# Mutations at the interface between a minibinder and a carboxymuconolactone decarboxylase-like protein

The starting design is a 65-residue minibinder that lays two helices and their connecting loop against a carboxymuconolactone decarboxylase-like domain-containing protein.

Target sequence: MTDESTVPAPALRISLREHAPEFYRPLLDAARAAAAGLADPLLAELVNLRASQINGCAYCLDSHASGARAHGEREHRLDTLAAWRETPYFTARERAALALTESVTLVAGTRVPDGVFAEAAKHFPEAELAHLIGLISMINALNRVGVASRLTPAPKG

Starting design: SEKEKRNKKIQKIIDKLKDIEFDAQLYLEKHAFKPDADKKGVKAANDLIEELHEEIAKLQKIMRQ

Predicted complex (target, then binder):
């Protein structure tokens, strides 16, 4: 017997939008400000996606893949992002940002090595680098909210 | 400058679009996972969010010009 229906995702535990909007709205705004200050919306979505892959936030993956496509991201780059080191699809600037994203996301184990930071500093002027660090920090916070509360992308129909 | 004045106005529009997205996402959280969910309403909210992402991206592109 073959059951071709999908299995429902676990139910939402708690809605921060409903119960803590005065916290959640500014958190979303901070993430948007960091992305805007980076001034590279495709790169911002790569950062968001890579962190979300590592942290396993399905809601964030769905949302930021939509944002990447809205900015014209190519499917082969999205499809291979989790293994970006093994592809020729990303620029040196993008690779530096992705390395920093991974290191900051895994900060408890990595402590962001000097070499990773130095490589990012080669490609990002100080203001952009500050916004990059802010963006990585904010997507990680949003990933934690999403995973802890079991925020799930809605059925697409 | 003229660009700065334009961009402030565009940013206010973007902020309003993000508020609409916030409410659409809340609707989905409350309604999309029920066994008797209104499939047309859920699809409309999903489509709206997708359209908002696209329009925000267009406005952001203008701000960079």
């Amino acid at each position: 017997m073959t059951d071709e229906s999908t299995v429902p995702a676990p139910a939402l535990r708690i809605s921060l939008r409903e119960h803590a909007p005065e916290f959640y709205r500014p958190l979303l705004d901070a993430a948007r400000a960091a992305a805007a200050g980076l001034a590279d919306p495709l790169l911002a979505e790569l950062v968001n996606l890579r962190a979300s892959q590592i942290n396993g936030c399905a809601y964030c993956l769905d949302s930021h893949a939509s944002g990447a496509r809205a900015h014209g991201e190519r499917e082969h780059r999205l499809d291979t992002l989790a293994a970006w080191r093994e592809t020729p699809y990303f620029t040196a600037r993008e690779r530096a940002a992705l390395a920093l994203t991974e290191s900051v996301t895994l900060v408890a184990g990595t402590r962001v090595p000097d070499g990773v930071f130095a490589e990012a500093a080669k490609h990002f002027p100080e203001a952009e680098l500050a916004h990059l660090i802010g963006l990585i920090s904010m997507i990680n916070a949003l990933n934690r909210v999403g995973v802890a509360s079991r925020l799930t992308p809605a059925p697409k129909g | 400058s003229e660009k700065e004045k334009r961009n402030k106005k565009i940013q206010k529009i973007i902020d309003k679009l993000k508020d609409i997205e916030f409410d659409a996402q809340l609707y989905l959280e409350k309604h999309a996972f029920k066994p008797d969910a209104d499939k047309k309403g859920v699809k409309a909210a999903n489509d709206l969010i997708e359209e908002l992402h696209e329009e925000i991206a267009k406005l952001q592109k203008i701000m960079r010009q």

On the binder's first helix, Phe22 rests against target Arg17, Tyr24, Arg25 and Leu28, while Glu29 reaches target Leu12, Ser15, Arg17 and Leu151. In the connecting loop, Phe33 lies on the target's loop residues Thr152, Ala154 and Pro155. The second helix runs past target Ser66, Ala70 and His71 toward Pro41. All structures and outcomes here are computed rather than measured, and real binding may differ.

## Asn46 to Asp and Arg64 to Met

Predicted binding for this double variant is on a par with the starting design, which remains the running best. On the second helix, Asn46 gives up a hydrogen bond to the backbone of target Pro155, and Asp46 forms a salt bridge with target Lys156, possibly an even exchange. Met64 rests on target Pro41 as the arginine does.

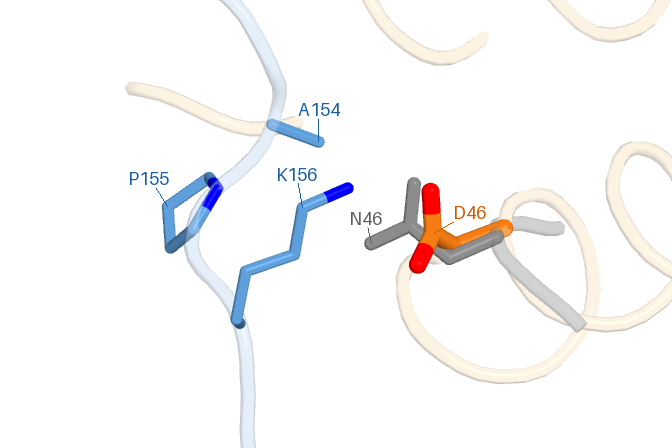
Asn46 to Asp beside target Ala154, Pro155 and Lys156, with the old side chain gray, the new one orange and the target's residues blue. Here and below, any dashes link polar atoms that lie close in one sampled model; the text counts only contacts that most of the models share.

## Asp19 to His

This mutation is expected to leave the binder holding the target about as tightly. On the first helix, a salt bridge from Asp19 to target Arg25 gives way to histidine packing against the same arginine, suggesting that the charge pair is replaceable.

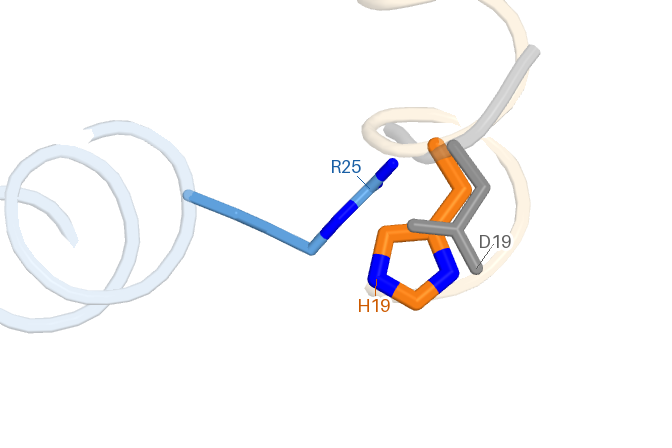
Asp19 to His beside target Arg25.

## Phe22 to Met and Asp23 to Leu

In the prediction, this double mutant looks like a step backward. Phe22 has broad contact with the target around Tyr24 and Leu28, whereas Asp23 only grazes target Arg25. The variant cannot be placed reliably, so its contacts are unknown. Losing the aromatic ring is a plausible cause, but the two mutations cannot be separated.

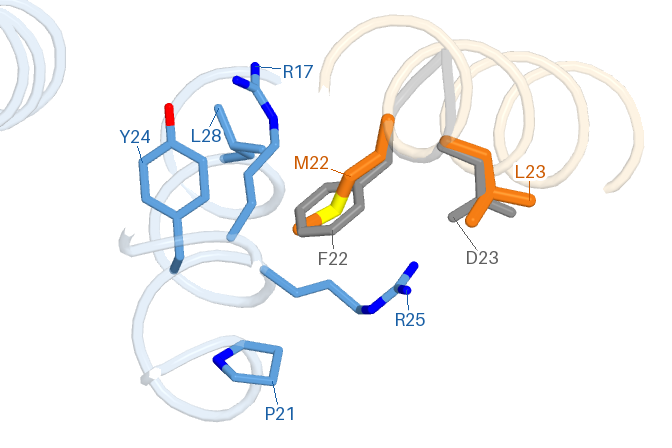
Phe22 to Met and Asp23 to Leu, with target Arg17, Pro21, Tyr24, Arg25 and Leu28.

## Gln25 to Asn

Relative to the running best, Gln25 to Asn strengthens the predicted association, and it is carried forward. The shorter amide on the first helix keeps the hydrogen bond to target Tyr59 and the packing on target Arg17, though it no longer packs against the tyrosine. Elsewhere, binder Gln60 comes to rest on target His71. The shorter side chain may let the binder settle differently.

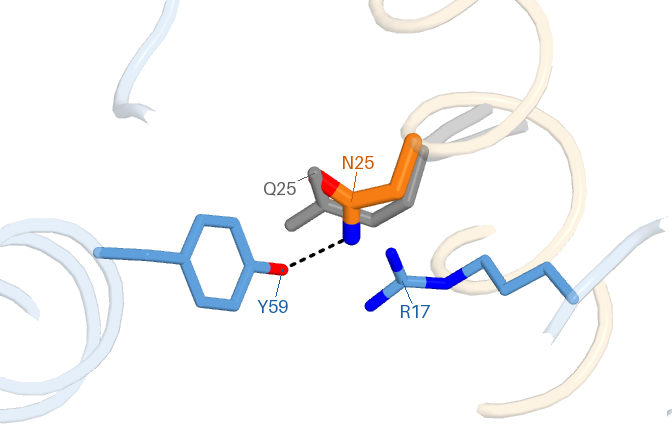
Gln25 to Asn with target Arg17 and Tyr59.

## Ala32 to Arg

Modelled binding for this variant shows a large loss relative to the running best. Ala32, in the binder's loop, only brushes target Ala154 and Pro155, and with arginine there the binder has no dependable placement. A long, charged side chain may be hard to accommodate so near the target's loop.

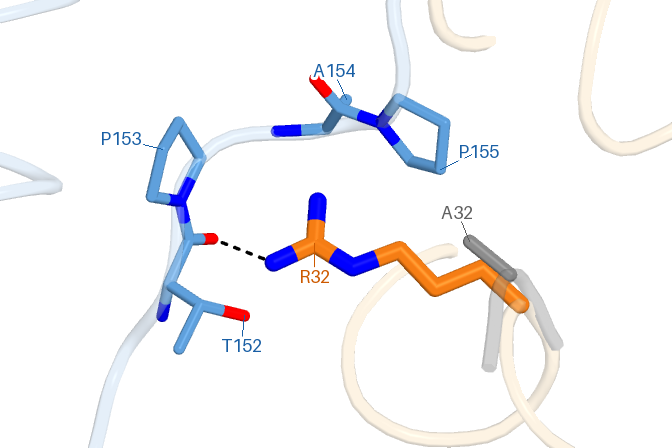
Ala32 to Arg with target Thr152 through Pro155.

## Asn46 to Glu

Asn46 to Glu is predicted to leave the binder less tightly bound. The asparagine hydrogen-bonds to the backbone of target Pro155, while the glutamate variant's position is uncertain. Since aspartate, with the same charge, is tolerated alongside Met64, added length is the likelier difficulty.

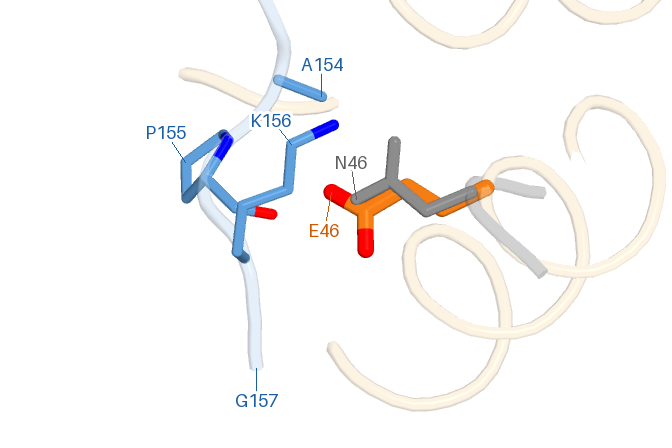
Asn46 to Glu with target Ala154 through Gly157.

## Glu29 to Met

As modelled, this mutant looks like a long step backward. Glu29 packs against target Leu12 and Leu151, hydrogen-bonds to Ser15 and forms a salt bridge with Arg17. No trustworthy arrangement emerges for the variant. Methionine could suit the leucines but cannot reproduce the polar interactions, which may explain the loss.

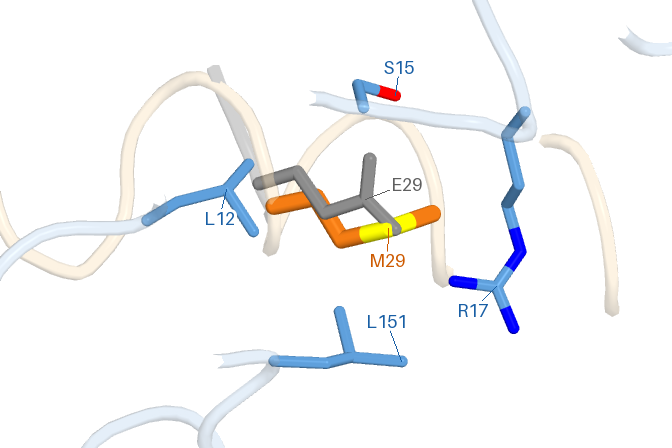
Glu29 to Met, laid onto the earlier design's pose, with target Leu12, Ser15, Arg17 and Leu151.

## Glu29 to Lys

Relative to the running best, Glu29 to Lys greatly weakens the computed association. Again the new contacts cannot be assigned with confidence. Lysine's side chain cannot accept a hydrogen bond from target Ser15 and would bring positive charge toward target Arg17, both probably unfavorable.

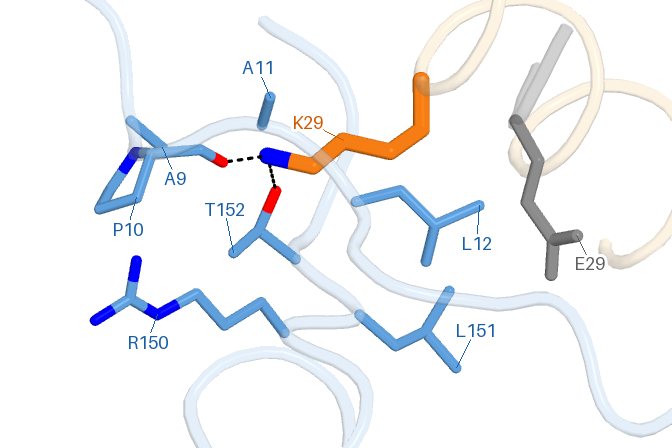
Glu29 to Lys with target Ala9 through Leu12 and Arg150 through Thr152.

## Phe22 to Trp and His53 to Lys

Predicted binding for this pair shows a gain over the running best, and both mutations are kept. Trp22 retains the phenylalanine's partners and adds target Pro21, consistent with a larger ring covering more of the helical surface. On the second helix, His53 packs on target Ser63 and hydrogen-bonds to Ser66, and Lys53 reverses those roles. Binder Gln60 loses its contacts with target His71. Either mutation, or both, could supply the gain.

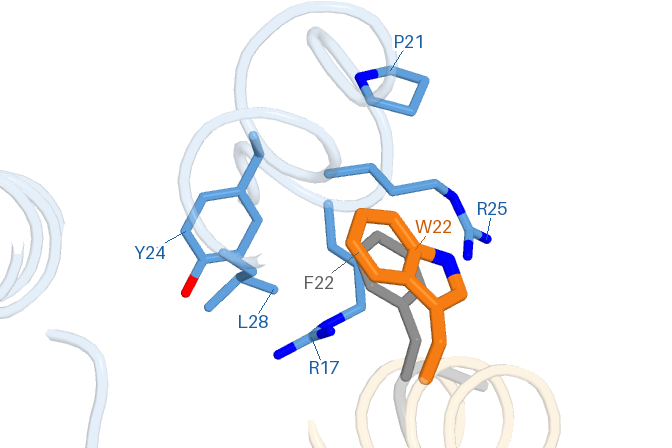
Phe22 to Trp with target Arg17, Pro21, Tyr24, Arg25 and Leu28.

## Lys18 to Tyr

This mutation is expected to make binding much tighter, and it joins the running best. Lys18, on the first helix, holds a positive charge close to target Arg32. Tyrosine keeps the packing, presumably relieving the repulsion while offering a ring that suits arginine's flat guanidinium group. Binder Lys53 also gains packing on target Ser63, and Gln60 recovers a hydrogen bond to target His71.

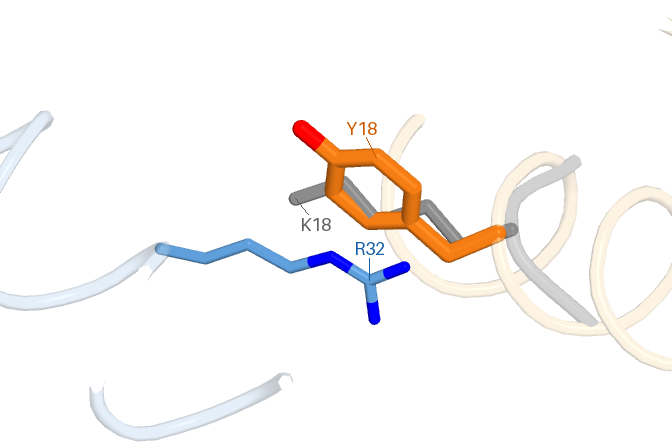
Lys18 to Tyr beside target Arg32.

## Ala57 to His

This mutant looks like a setback in the prediction. On the second helix, His57 keeps alanine's packing against target Ala70 and His71 and adds a hydrogen bond to the latter. However, binder Gln60 loses its own bond to that histidine, and Lys53 trades its packing on target Ser63 and Ser66 for a hydrogen bond to the Ser63 backbone. The added bulk seems to unsettle neighboring contacts.

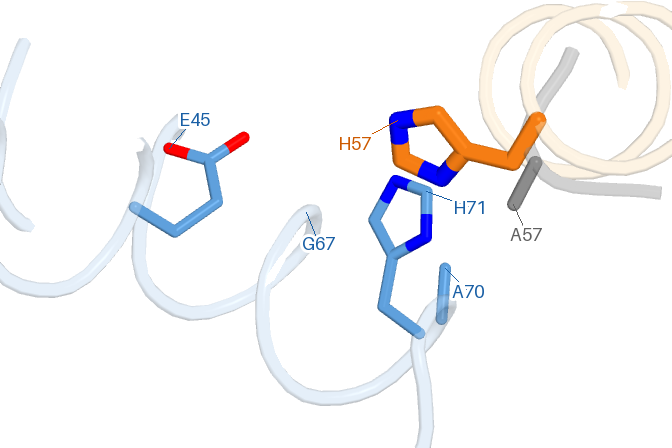
Ala57 to His with target Glu45, Gly67, Ala70 and His71.

## Asn46 to Trp

Compared with the running best, Asn46 to Trp weakens the modelled association. The indole lies against target Tyr59, Pro153 and Ala154, but the backbone hydrogen bond to Pro155 disappears. Binder Leu28 and Phe33 both lose their packing on target Ala154, and Phe33 also loses it on Pro155. As with glutamate, the side chain may be too large for this position.

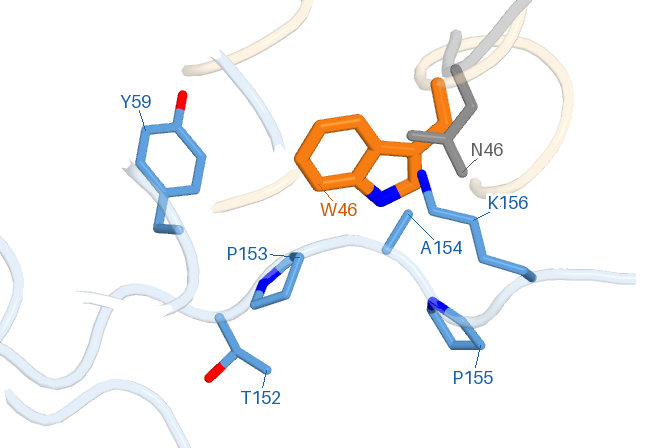
Asn46 to Trp with target Tyr59 and Thr152 through Lys156.

## Glu29 to Tyr

Computed binding for this variant falls far below the running best. Tyr29 packs against target Tyr59, Leu151 and Thr152 and hydrogen-bonds to the backbone of Thr152 and Ala154. These interactions apparently cannot make up for those that glutamate has with target Leu12, Ser15 and Arg17.

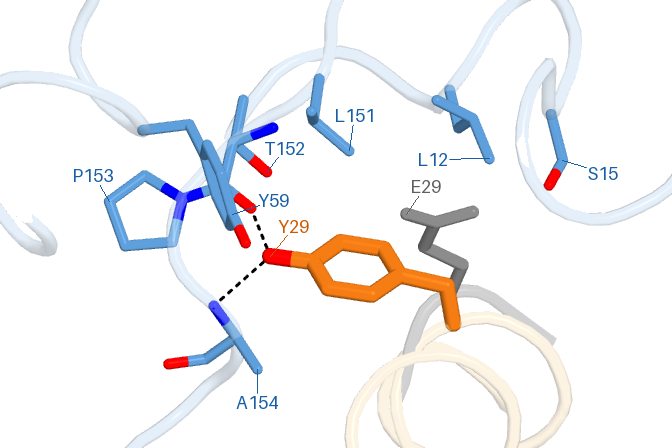
Glu29 to Tyr with target Leu12, Ser15, Tyr59 and Leu151 through Ala154.

## Val42 to Ile

Val42 to Ile is predicted to leave binding about as tight, and valine stays. Either residue on the second helix only skims target Ala154 and Pro155, so the extra carbon probably has little to engage. New packing between binder Lys30 and target Glu18 brings no evident benefit.

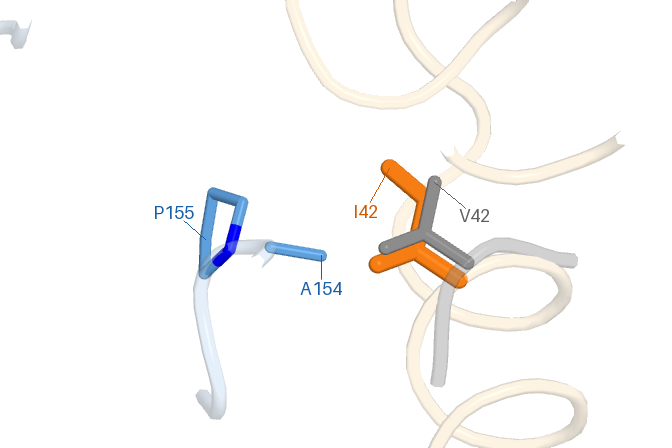
Val42 to Ile near target Ala154 and Pro155.

## Trp22 to Gln and Gln60 to His

As computed, this double mutant looks like a step backward. Gln22 hydrogen-bonds to target Arg17 and touches Leu28, but gives up the ring's packing on Arg17, Pro21, Tyr24 and Arg25. His60 scarcely reaches target His71, losing the hydrogen bond, and binder Leu26 no longer packs on target Glu18. The result fits a preference for an aromatic residue at position 22, although the mutation at 60 may contribute.

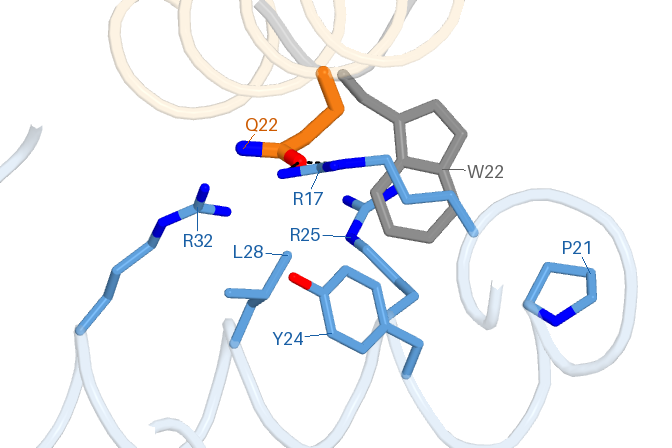
Trp22 to Gln with target Arg17, Pro21, Tyr24, Arg25, Leu28 and Arg32.

## Glu54 to Met

Relative to the running best, Glu54 to Met leaves the predicted association essentially unaltered, and it is not kept. Both side chains reach from the second helix to lean on target Ala70, a contact that seems indifferent to charge.

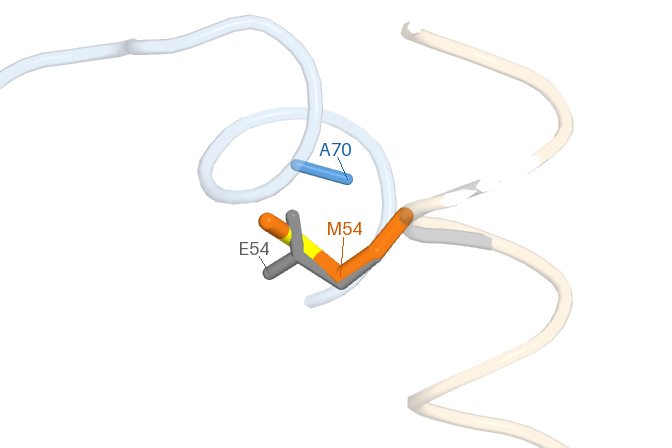
Glu54 to Met beside target Ala70.

## Glu29 to Gln

Modelled binding for this variant is level with the running best, which keeps its glutamate. Gln29 loses the salt bridge to target Arg17 and the contact with Leu12, yet preserves the hydrogen bond to Ser15 and packing on Arg17 and Leu151. Set beside methionine, lysine and tyrosine, this suggests that shape and hydrogen bonding matter more here than negative charge.

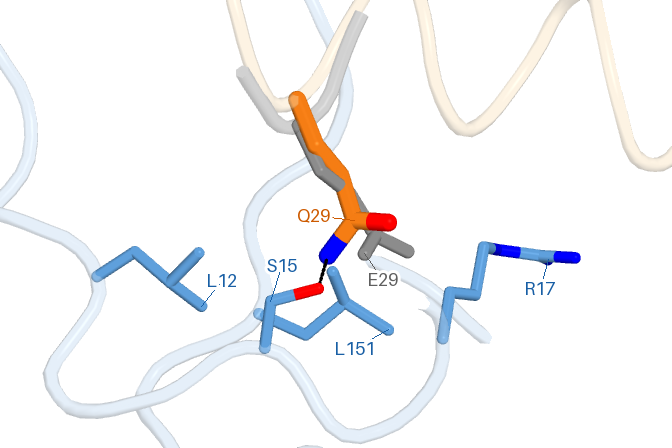
Glu29 to Gln with target Leu12, Ser15, Arg17 and Leu151.

## The final design and the target's preferences

The best design overall carries Lys18 to Tyr, Phe22 to Trp, Gln25 to Asn and His53 to Lys. Its interface is modelled with confidence, and it is predicted to bind far better than the starting design.

Final design: SEKEKRNKKIQKIIDKLYDIEWDANLYLEKHAFKPDADKKGVKAANDLIEELKEEIAKLQKIMRQ

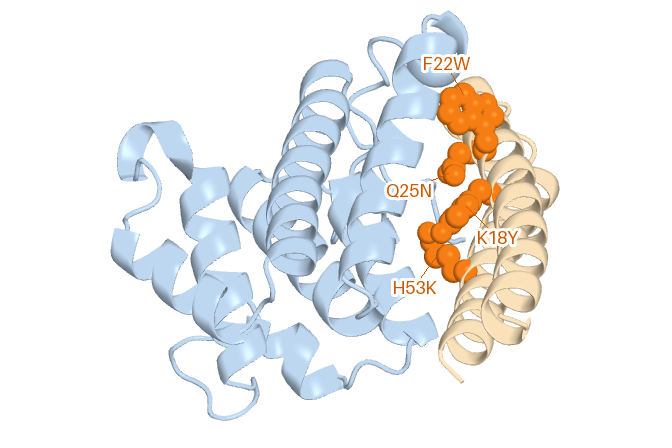
The whole final complex, with the target pale blue, the binder pale orange and the side chains that differ from the start as orange spheres.

The predictions favor an interface carried largely by the binder's first helix. Position 18 does much better with tyrosine than with a positive charge facing target Arg32. Position 22 appears to prefer a large aromatic ring over target Pro21, Tyr24 and Leu28, although all the evidence comes from paired mutations. Position 25 favors a short amide bonded to target Tyr59, and position 29 favors glutamate or glutamine, which can bond to target Ser15 while lying against Arg17.

Along the loop and second helix, the predictions favor restraint in size: alanine at 32 and 57, and a short polar residue at 46 that leaves Phe33 seated on the target's loop. Lys53 and Gln60 provide hydrogen bonds to target Ser63 and His71, though their separate value is untested, and positions 19, 42, 54 and 64 tolerate the substitutions tried. The choices to avoid are like charges at close range, methionine, lysine or tyrosine at 29, and bulky side chains that gain contacts at their neighbors' expense.